Researcher: What surface does this nanobody cover on its target, a ubiquitin-like domain-containing protein from Archelosauria?

The target sequence is: MDTLRRSLSRWKRYHIKVHLADEDLMMPLTVKPRDTVMDLRAYLVREGVTSWKKTFYYNSRQLEEHETLKEANIQNGSVLLLVSNKR

The starting nanobody is: ELQLVESGGGLVQAGGSLTVSCAASGDISSFGPMGWSRQAPGKERELVAEINFAGRATYADTVKGRFTISRDNAKNTLYLQMNSLKPEDTAMYYCAAKEATIDYFDYNHWGQGTQVTVSG

The two are predicted to dock like this:
């Protein structure tokens, strides 16, 4: 049991939500601590729900593309904000 | 555990229309993309339509212009409106879901299916 738990913890996943502020929509997303903000953006761009013009925020701080979710202190249950920089 | 239950299948004449539905319940909070696949006897399962959580839909070429997928996130229900049905659309239709994850993997949750039979 411990070996299986250790194996699963290496694949640990966080269930977060991305608040698409422009659409007022709470999108669920499963991520890993080592994913970067750039990885998140790439997925959401592929899904057609964001563009390079939108900015991620967490706890009122603008997230940088290269930082990992762990570095941003994002964890299971976190809600990220995605806001358009239009104009 | 996520549970998917299809309904609305039946017998319809060629040229007719039919809507199938999929009710999702249980542990739904981590699932984003949903879709419809179909399988006719002796053939491989084919993804027919998919829709992401934001409502962006894509379709197989064989059904483009005839089928419309939609979802009601408040009711956790997925729909497939099928118009201009042809005998070759005869199949068991399956509802599918997968986690909204950055790691790409195939649909891993499936319903039991609902039979659509197009005569004529």
């Amino acid at each position: 049991m411990d070996t299986l738990r250790r194996s699963l913890s290496r694949w640990k996943r966080y269930h977060i939500k991305v608040h698409l502020a422009d659409e007022d929509l709470m999108m669920p997303l499963t991520v890993k601590p080592r994913d970067t903000v750039m990885d998140l953006r790439a997925y959401l761009v592929r899904e057609g729900v964001t563009s390079w013009k939108k900015t991620f925020y967490y706890n009122s701080r603008q997230l940088e593309e290269h930082e990992t979710l762990k570095e941003a202190n994002i964890q299971n249950g976190s809600v990220l904000l995605l806001v358009s920089n239009k104009r | 555990e996520l549970q998917l239950v299809e309904s609305g299948g039946g017998l319809v004449q060629a040229g007719g229309s039919l809507t199938v539905s999929c009710a999702a319940s249980g542990d739904i909070s981590s699932f984003g993309p949903m879709g419809w696949s179909r399988q006719a006897p002796g053939k491989e399962r084919e993804l027919v339509a998919e829709i992401n959580f934001a409502g962006r839909a894509t379709y197989a070429d064989t059904v483009k212009g005839r089928f419309t997928i939609s979802r009601d996130n408040a009711k956790n229900t997925l729909y497939l409106q099928m118009n201009s049905l042809k005998p070759e659309d005869t199949a068991m239709y399956y509802c599918a879901a997968k986690e909204a994850t950055i790691d790409y993997f195939d649909y891993n949750h499936w319903g039991q299916g609902t039979q659509v039979t197009v005569s004529g």

Modeller: It covers target strand residues around L25 to T30, a helical face bearing D39, Y43 and E47, and nearby loop residues such as R13, K32 and V49. The binder's F53, in CDR2, rests on the strand, while I102, in CDR3, lies against the helix. Binder E99 and D103 form salt bridges with target R13 and K32, respectively. Numbering is sequential along each chain, not an antibody scheme.

All structures and outcomes here are computed predictions, and real binding may differ. Each round is compared with the parent sequence, the best design up to that point.

Researcher: What does A54D do in CDR2?

Modeller: It is predicted to be damaging. Alanine sits against target V49, and with aspartate the binder cannot be placed reliably. A charge probably suits that nonpolar neighbour poorly, and A54 stays.

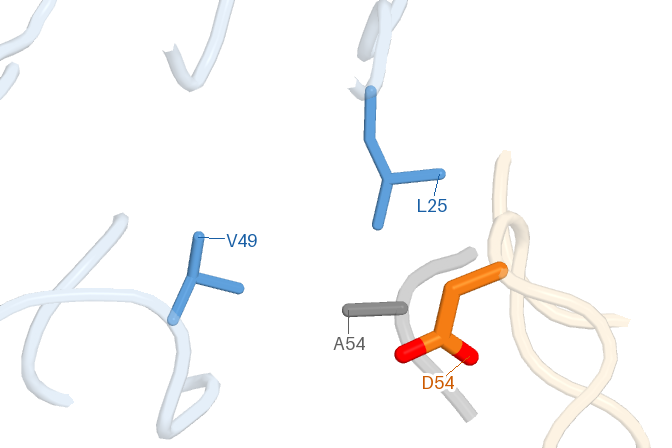
A54D near target L25 and V49, with the old side chain gray, the new one orange and target residues blue. The close-ups each come from a single predicted structure, whose polar contacts are dashed; the discussion ignores those that don't recur across predictions.

Researcher: And F53W+T101V?

Modeller: The pair is predicted to be damaging and is dropped. Binder F53 lies on target L25, M27 and P28, while T101, in CDR3, grazes target L29, T30 and Y43. The variant has no dependable pose. Tryptophan may be too bulky, but neither mutation can be blamed alone.

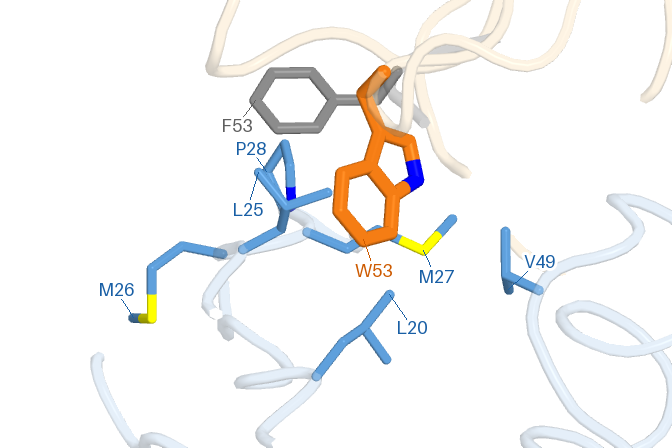
F53W with target L20, L25, M26, M27, P28 and V49.

Researcher: How does S29R fare in CDR1?

Modeller: It is predicted to be tolerated, without gain, so S29 remains. Either side chain only brushes target P28. Elsewhere, binder I102 gains a backbone hydrogen bond to target T30 and contact with V31, while binder E99 loses its salt bridge to target R13.

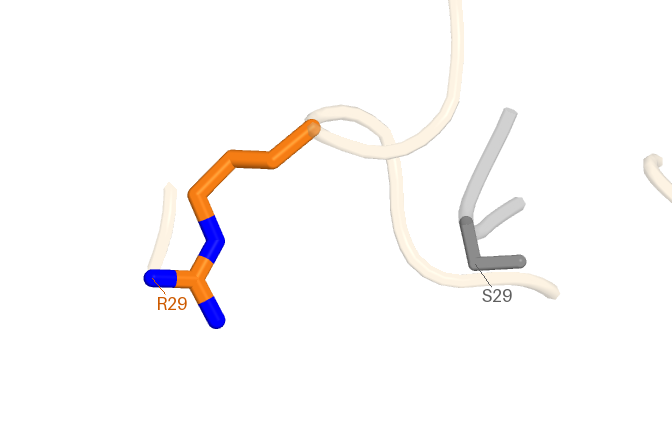
S29R, with the old binder laid onto the new pose and no target residue close enough to draw.

Researcher: What about R56Y in CDR2?

Modeller: This too is predicted to be tolerated, leaving the parent sequence unchanged. Arginine skims target E47 and G48, whereas tyrosine rests on G48 and hydrogen bonds to its backbone. Binder I102 picks up target V31, but the E99 salt bridge is again lost, so gains and losses may cancel.

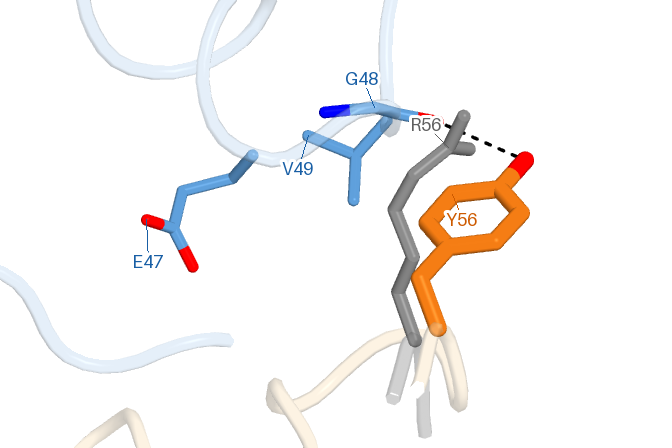
R56Y beside target E47, G48 and V49.

Researcher: What happens with G32S in CDR1?

Modeller: It is predicted to be advantageous and enters the parent sequence. Glycine has no consistent contact, and serine only lightly meets target M27, Y43 and E47. Around it, though, binder F53 reaches target M26, and binder R56 and K98 hydrogen bond to the target's G48 backbone and Y43, respectively. Serine may steady the loops enough to outweigh losing the E99 salt bridge.

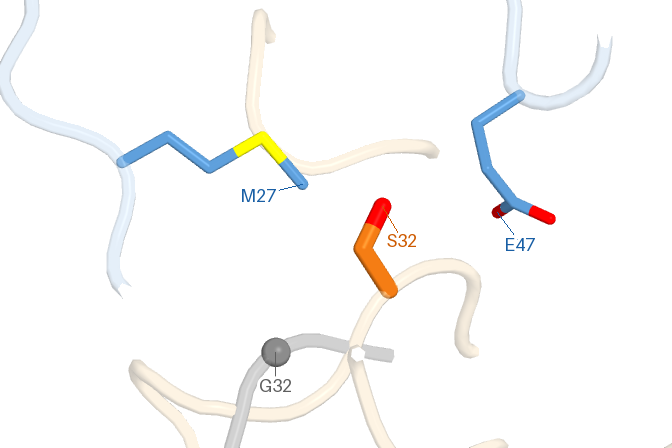
G32S near target M27 and E47.

Researcher: And D103S in CDR3?

Modeller: That mutation is predicted to be damaging, so D103 stays. Its salt bridge with target K32 becomes a hydrogen bond, and binder R56 and K98 lose their new bonds. Serine removes a like charge near target D35, and binder T101 gains a bond to the target's T30 backbone, but the charge pairing seems worth more.

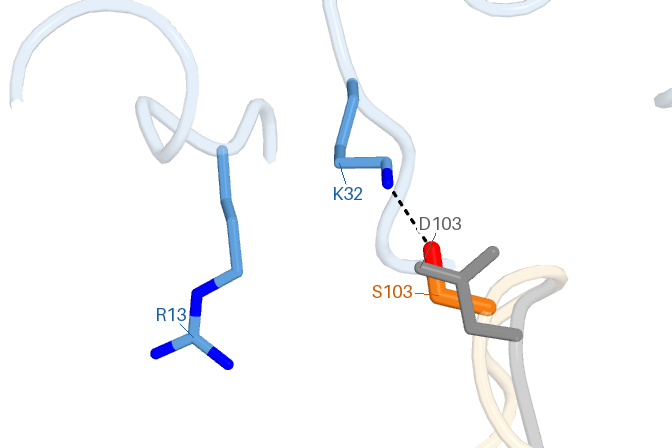
D103S with target R13 and K32.

Researcher: What does F105W do in the same loop?

Modeller: Tryptophan is predicted to be tolerated, and is not adopted. Phenylalanine leans on target R46, and the larger ring also covers Y43 without any clear benefit.

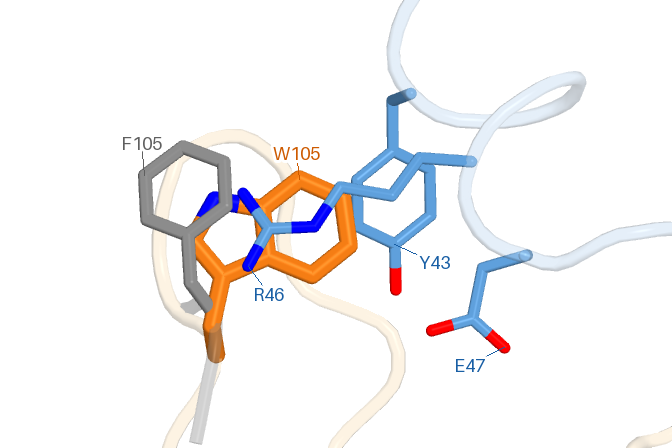
F105W beside target Y43, R46 and E47.

Researcher: How about P33H in CDR1?

Modeller: It is predicted to be damaging, and proline remains. Proline makes only glancing contact with target E47, and the histidine variant has no trustworthy placement, so the contacts offer little explanation.

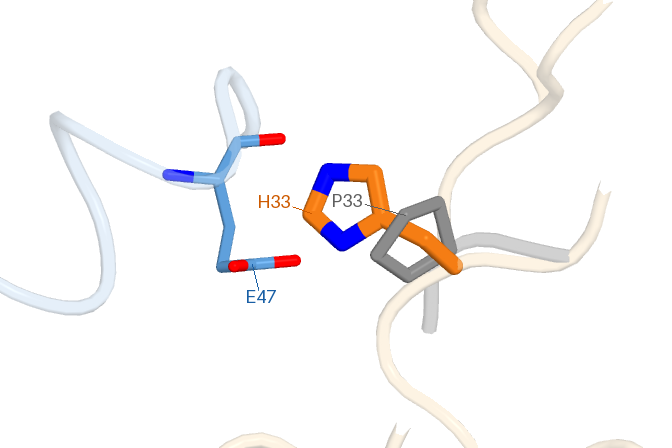
P33H near target E47, with the variant laid onto the earlier design's pose.

Researcher: And P33R?

Modeller: Arginine is predicted to be advantageous and is carried forward. Where proline hardly reaches target E47, arginine forms a salt bridge with it and a hydrogen bond to its backbone. A long, positive side chain appears to suit this acidic spot.

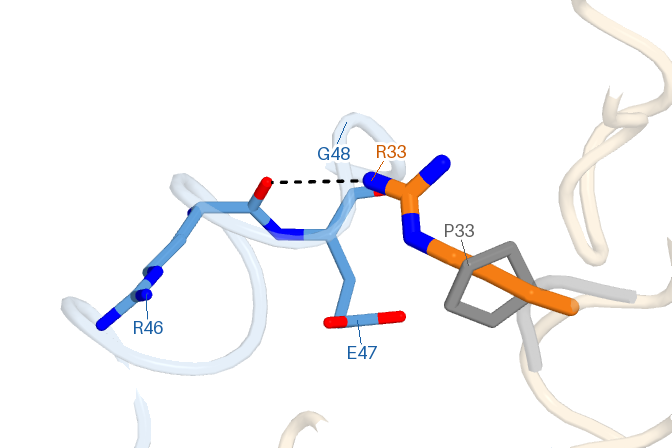
P33R with target R46, E47 and G48.

Researcher: What follows from F105G?

Modeller: This one is predicted to be damaging, so F105 stays. In the current parent sequence the ring lies against target Y43 and R46. Glycine keeps neither contact, and binder K98 loses its hydrogen bond to Y43. The ring probably both covers the helix and supports that bond.

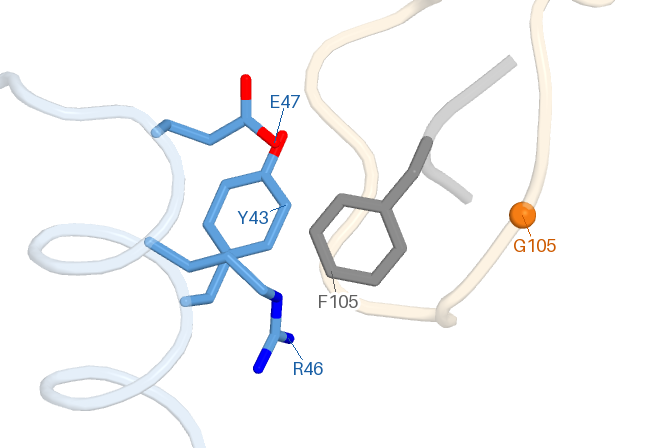
F105G near target Y43, R46 and E47.

Researcher: How does N52H fare in CDR2?

Modeller: Histidine is predicted to be damaging here, and N52 is retained. Asparagine hydrogen bonds to the target backbone at E47 and G48, while histidine keeps only the E47 bond. Binder F53 also loses target P28, although the binder's T101 backbone gains a bond to target Y43. The compact amide likely fits this stretch of backbone better.

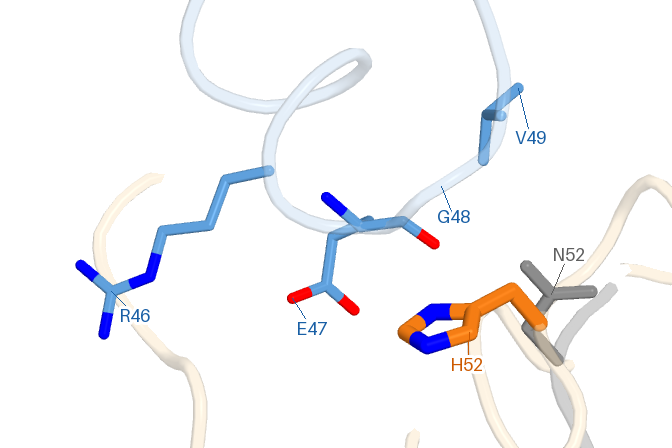
N52H beside target R46, E47, G48 and V49.

Researcher: What about A54L?

Modeller: It is predicted to be advantageous and joins the parent sequence. Alanine by now only grazes target L25 and V49, whereas leucine settles against E23 and V49. Binder S30 also meets target P28, and the binder's T101 backbone bonds to target Y43. A larger nonpolar group seems to fill the space, and the acidic E23 nearby may help explain the aspartate result.

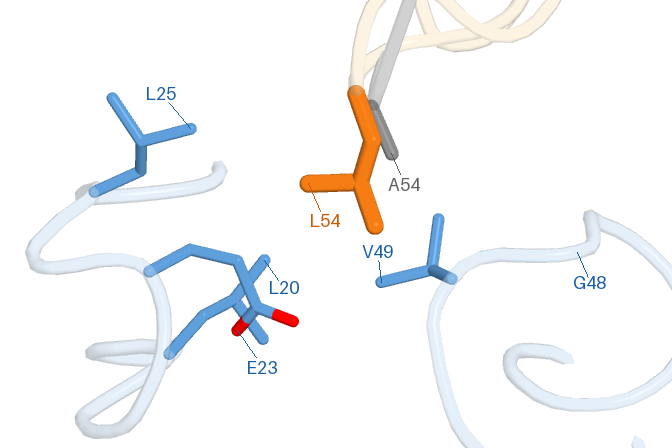
A54L among target L20, E23, L25, G48 and V49.

Researcher: What does R33Y do?

Modeller: It is predicted to be severely damaging, and R33 stays. Tyrosine cannot reproduce the salt bridge to target E47, and no reliable pose emerges. As with histidine, a ring seems ill suited here.

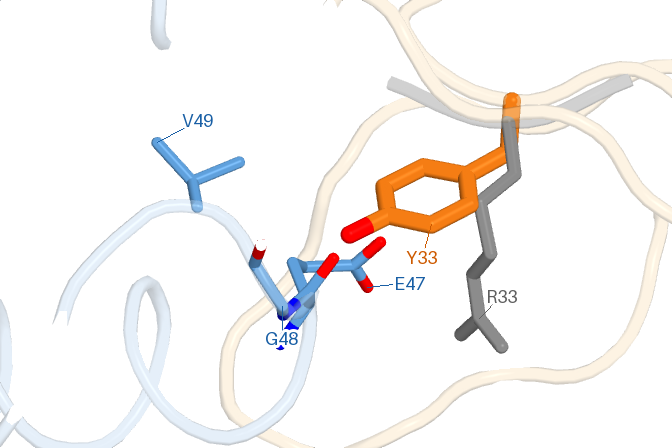
R33Y near target E47, G48 and V49, with the variant laid onto the earlier design's pose.

Researcher: And R33H+F105V?

Modeller: Together they are predicted to be severely damaging, and neither is kept. Histidine offers target E47 a hydrogen bond in place of the salt bridge, and valine gives up phenylalanine's contacts with target Y43, R46 and E47. Binder K98 loses its bond to Y43 and its salt bridge with E47, and binder S30 leaves target P28. This round cannot apportion the damage between the mutations.

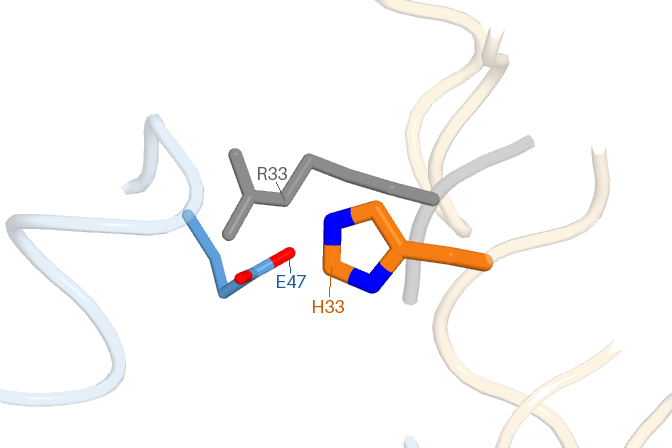
R33H beside target E47.

Researcher: What happens with T101R?

Modeller: It is predicted to be tolerated, with no net gain, so T101 remains. Both residues rest on target T30 and bond to Y43 through their backbone. Binder S32 gains contact with target E47, and binder D103 pairs with target R13 and escapes the like charge of D35. Perhaps offsetting this, binder R101 and K98 sit near the positive target residues R13 and R46, respectively, and binder F105 loses Y43.

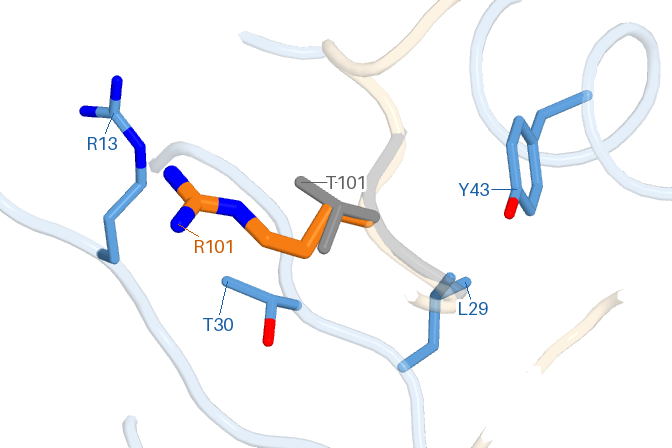
T101R with target R13, L29, T30 and Y43.

Researcher: How about R33K?

Modeller: Lysine is predicted to be tolerated, though arginine stays. The salt bridge to target E47 gives way to a faint contact at no clear cost. A flexible positive side chain near E47 may therefore matter more than that exact bridge.

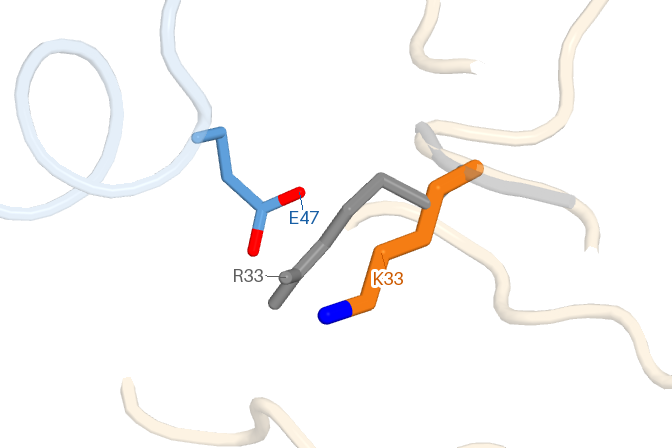
R33K near target E47.

Researcher: And Y104S in CDR3?

Modeller: The swap is predicted to be tolerated, and the parent sequence is unchanged. Tyrosine only brushes target R13 and Y43, and serine still skims Y43, so this ring seems to contribute little.

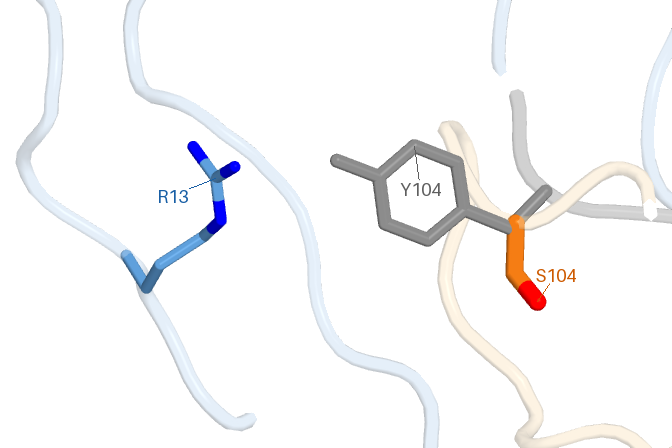
Y104S near target R13.

Researcher: What does E99D+T101D do?

Modeller: The pair is predicted to be advantageous, and both are kept. Binder position 99 grazes target Y43 before and after. D101 preserves the contact with target T30 and the backbone bond to Y43, and adds a salt bridge with R13. Binder D103 also pairs with R13, rests against target K32 and no longer lies close to D35, while binder S32 meets target E47. Negative charge facing R13 is a plausible cause, but neither mutation is tested alone.

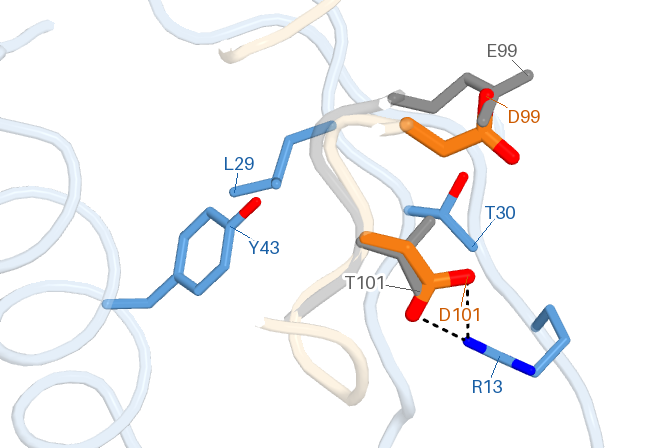
E99D+T101D with target R13, L29, T30 and Y43.

Researcher: Which design comes out best overall?

Modeller: The one carrying G32S+P33R+A54L+E99D+T101D. It is predicted to be far better than the start, with a confidently modelled interface.

Its sequence is: ELQLVESGGGLVQAGGSLTVSCAASGDISSFSRMGWSRQAPGKERELVAEINFLGRATYADTVKGRFTISRDNAKNTLYLQMNSLKPEDTAMYYCAAKDADIDYFDYNHWGQGTQVTVSG

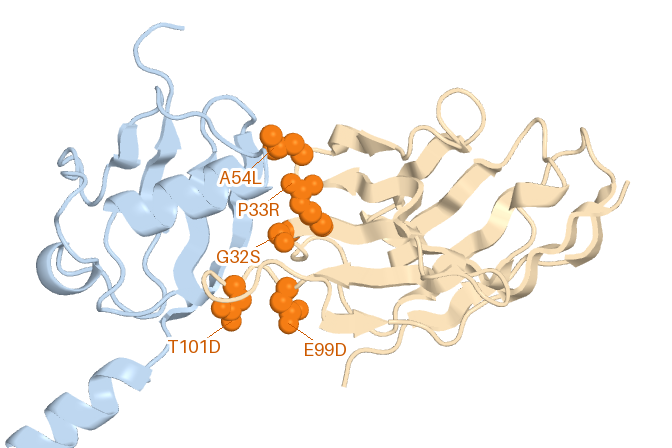
The whole final complex, with the target pale blue, the binder pale orange and side chains that differ from the start as orange spheres.

Researcher: So what does this target want from a binder?

Modeller: Around target E47, the predictions favor a long positive side chain at binder position 33, serine over glycine at 32, and a compact N52 bonding to the target backbone. Binder K98 engages target Y43 and E47, and an aromatic residue at 105 covers target R46.

They also favor nonpolar contacts, with binder F53 on the target strand, L54 against target V49 and I102 against the helix, while the backbones of binder A100 and I102 pair with target T30. Positions 98, 100 and 102 are never mutated, so their roles rest on modelled contacts alone. Facing target R13 and K32, the favored CDR3 is acidic, with D103 retained and D99 and D101 supported as a pair.

The predictions argue against aspartate at binder position 54, histidine or tyrosine at 33, histidine at 52, and removing the charge at 103 or the ring at 105.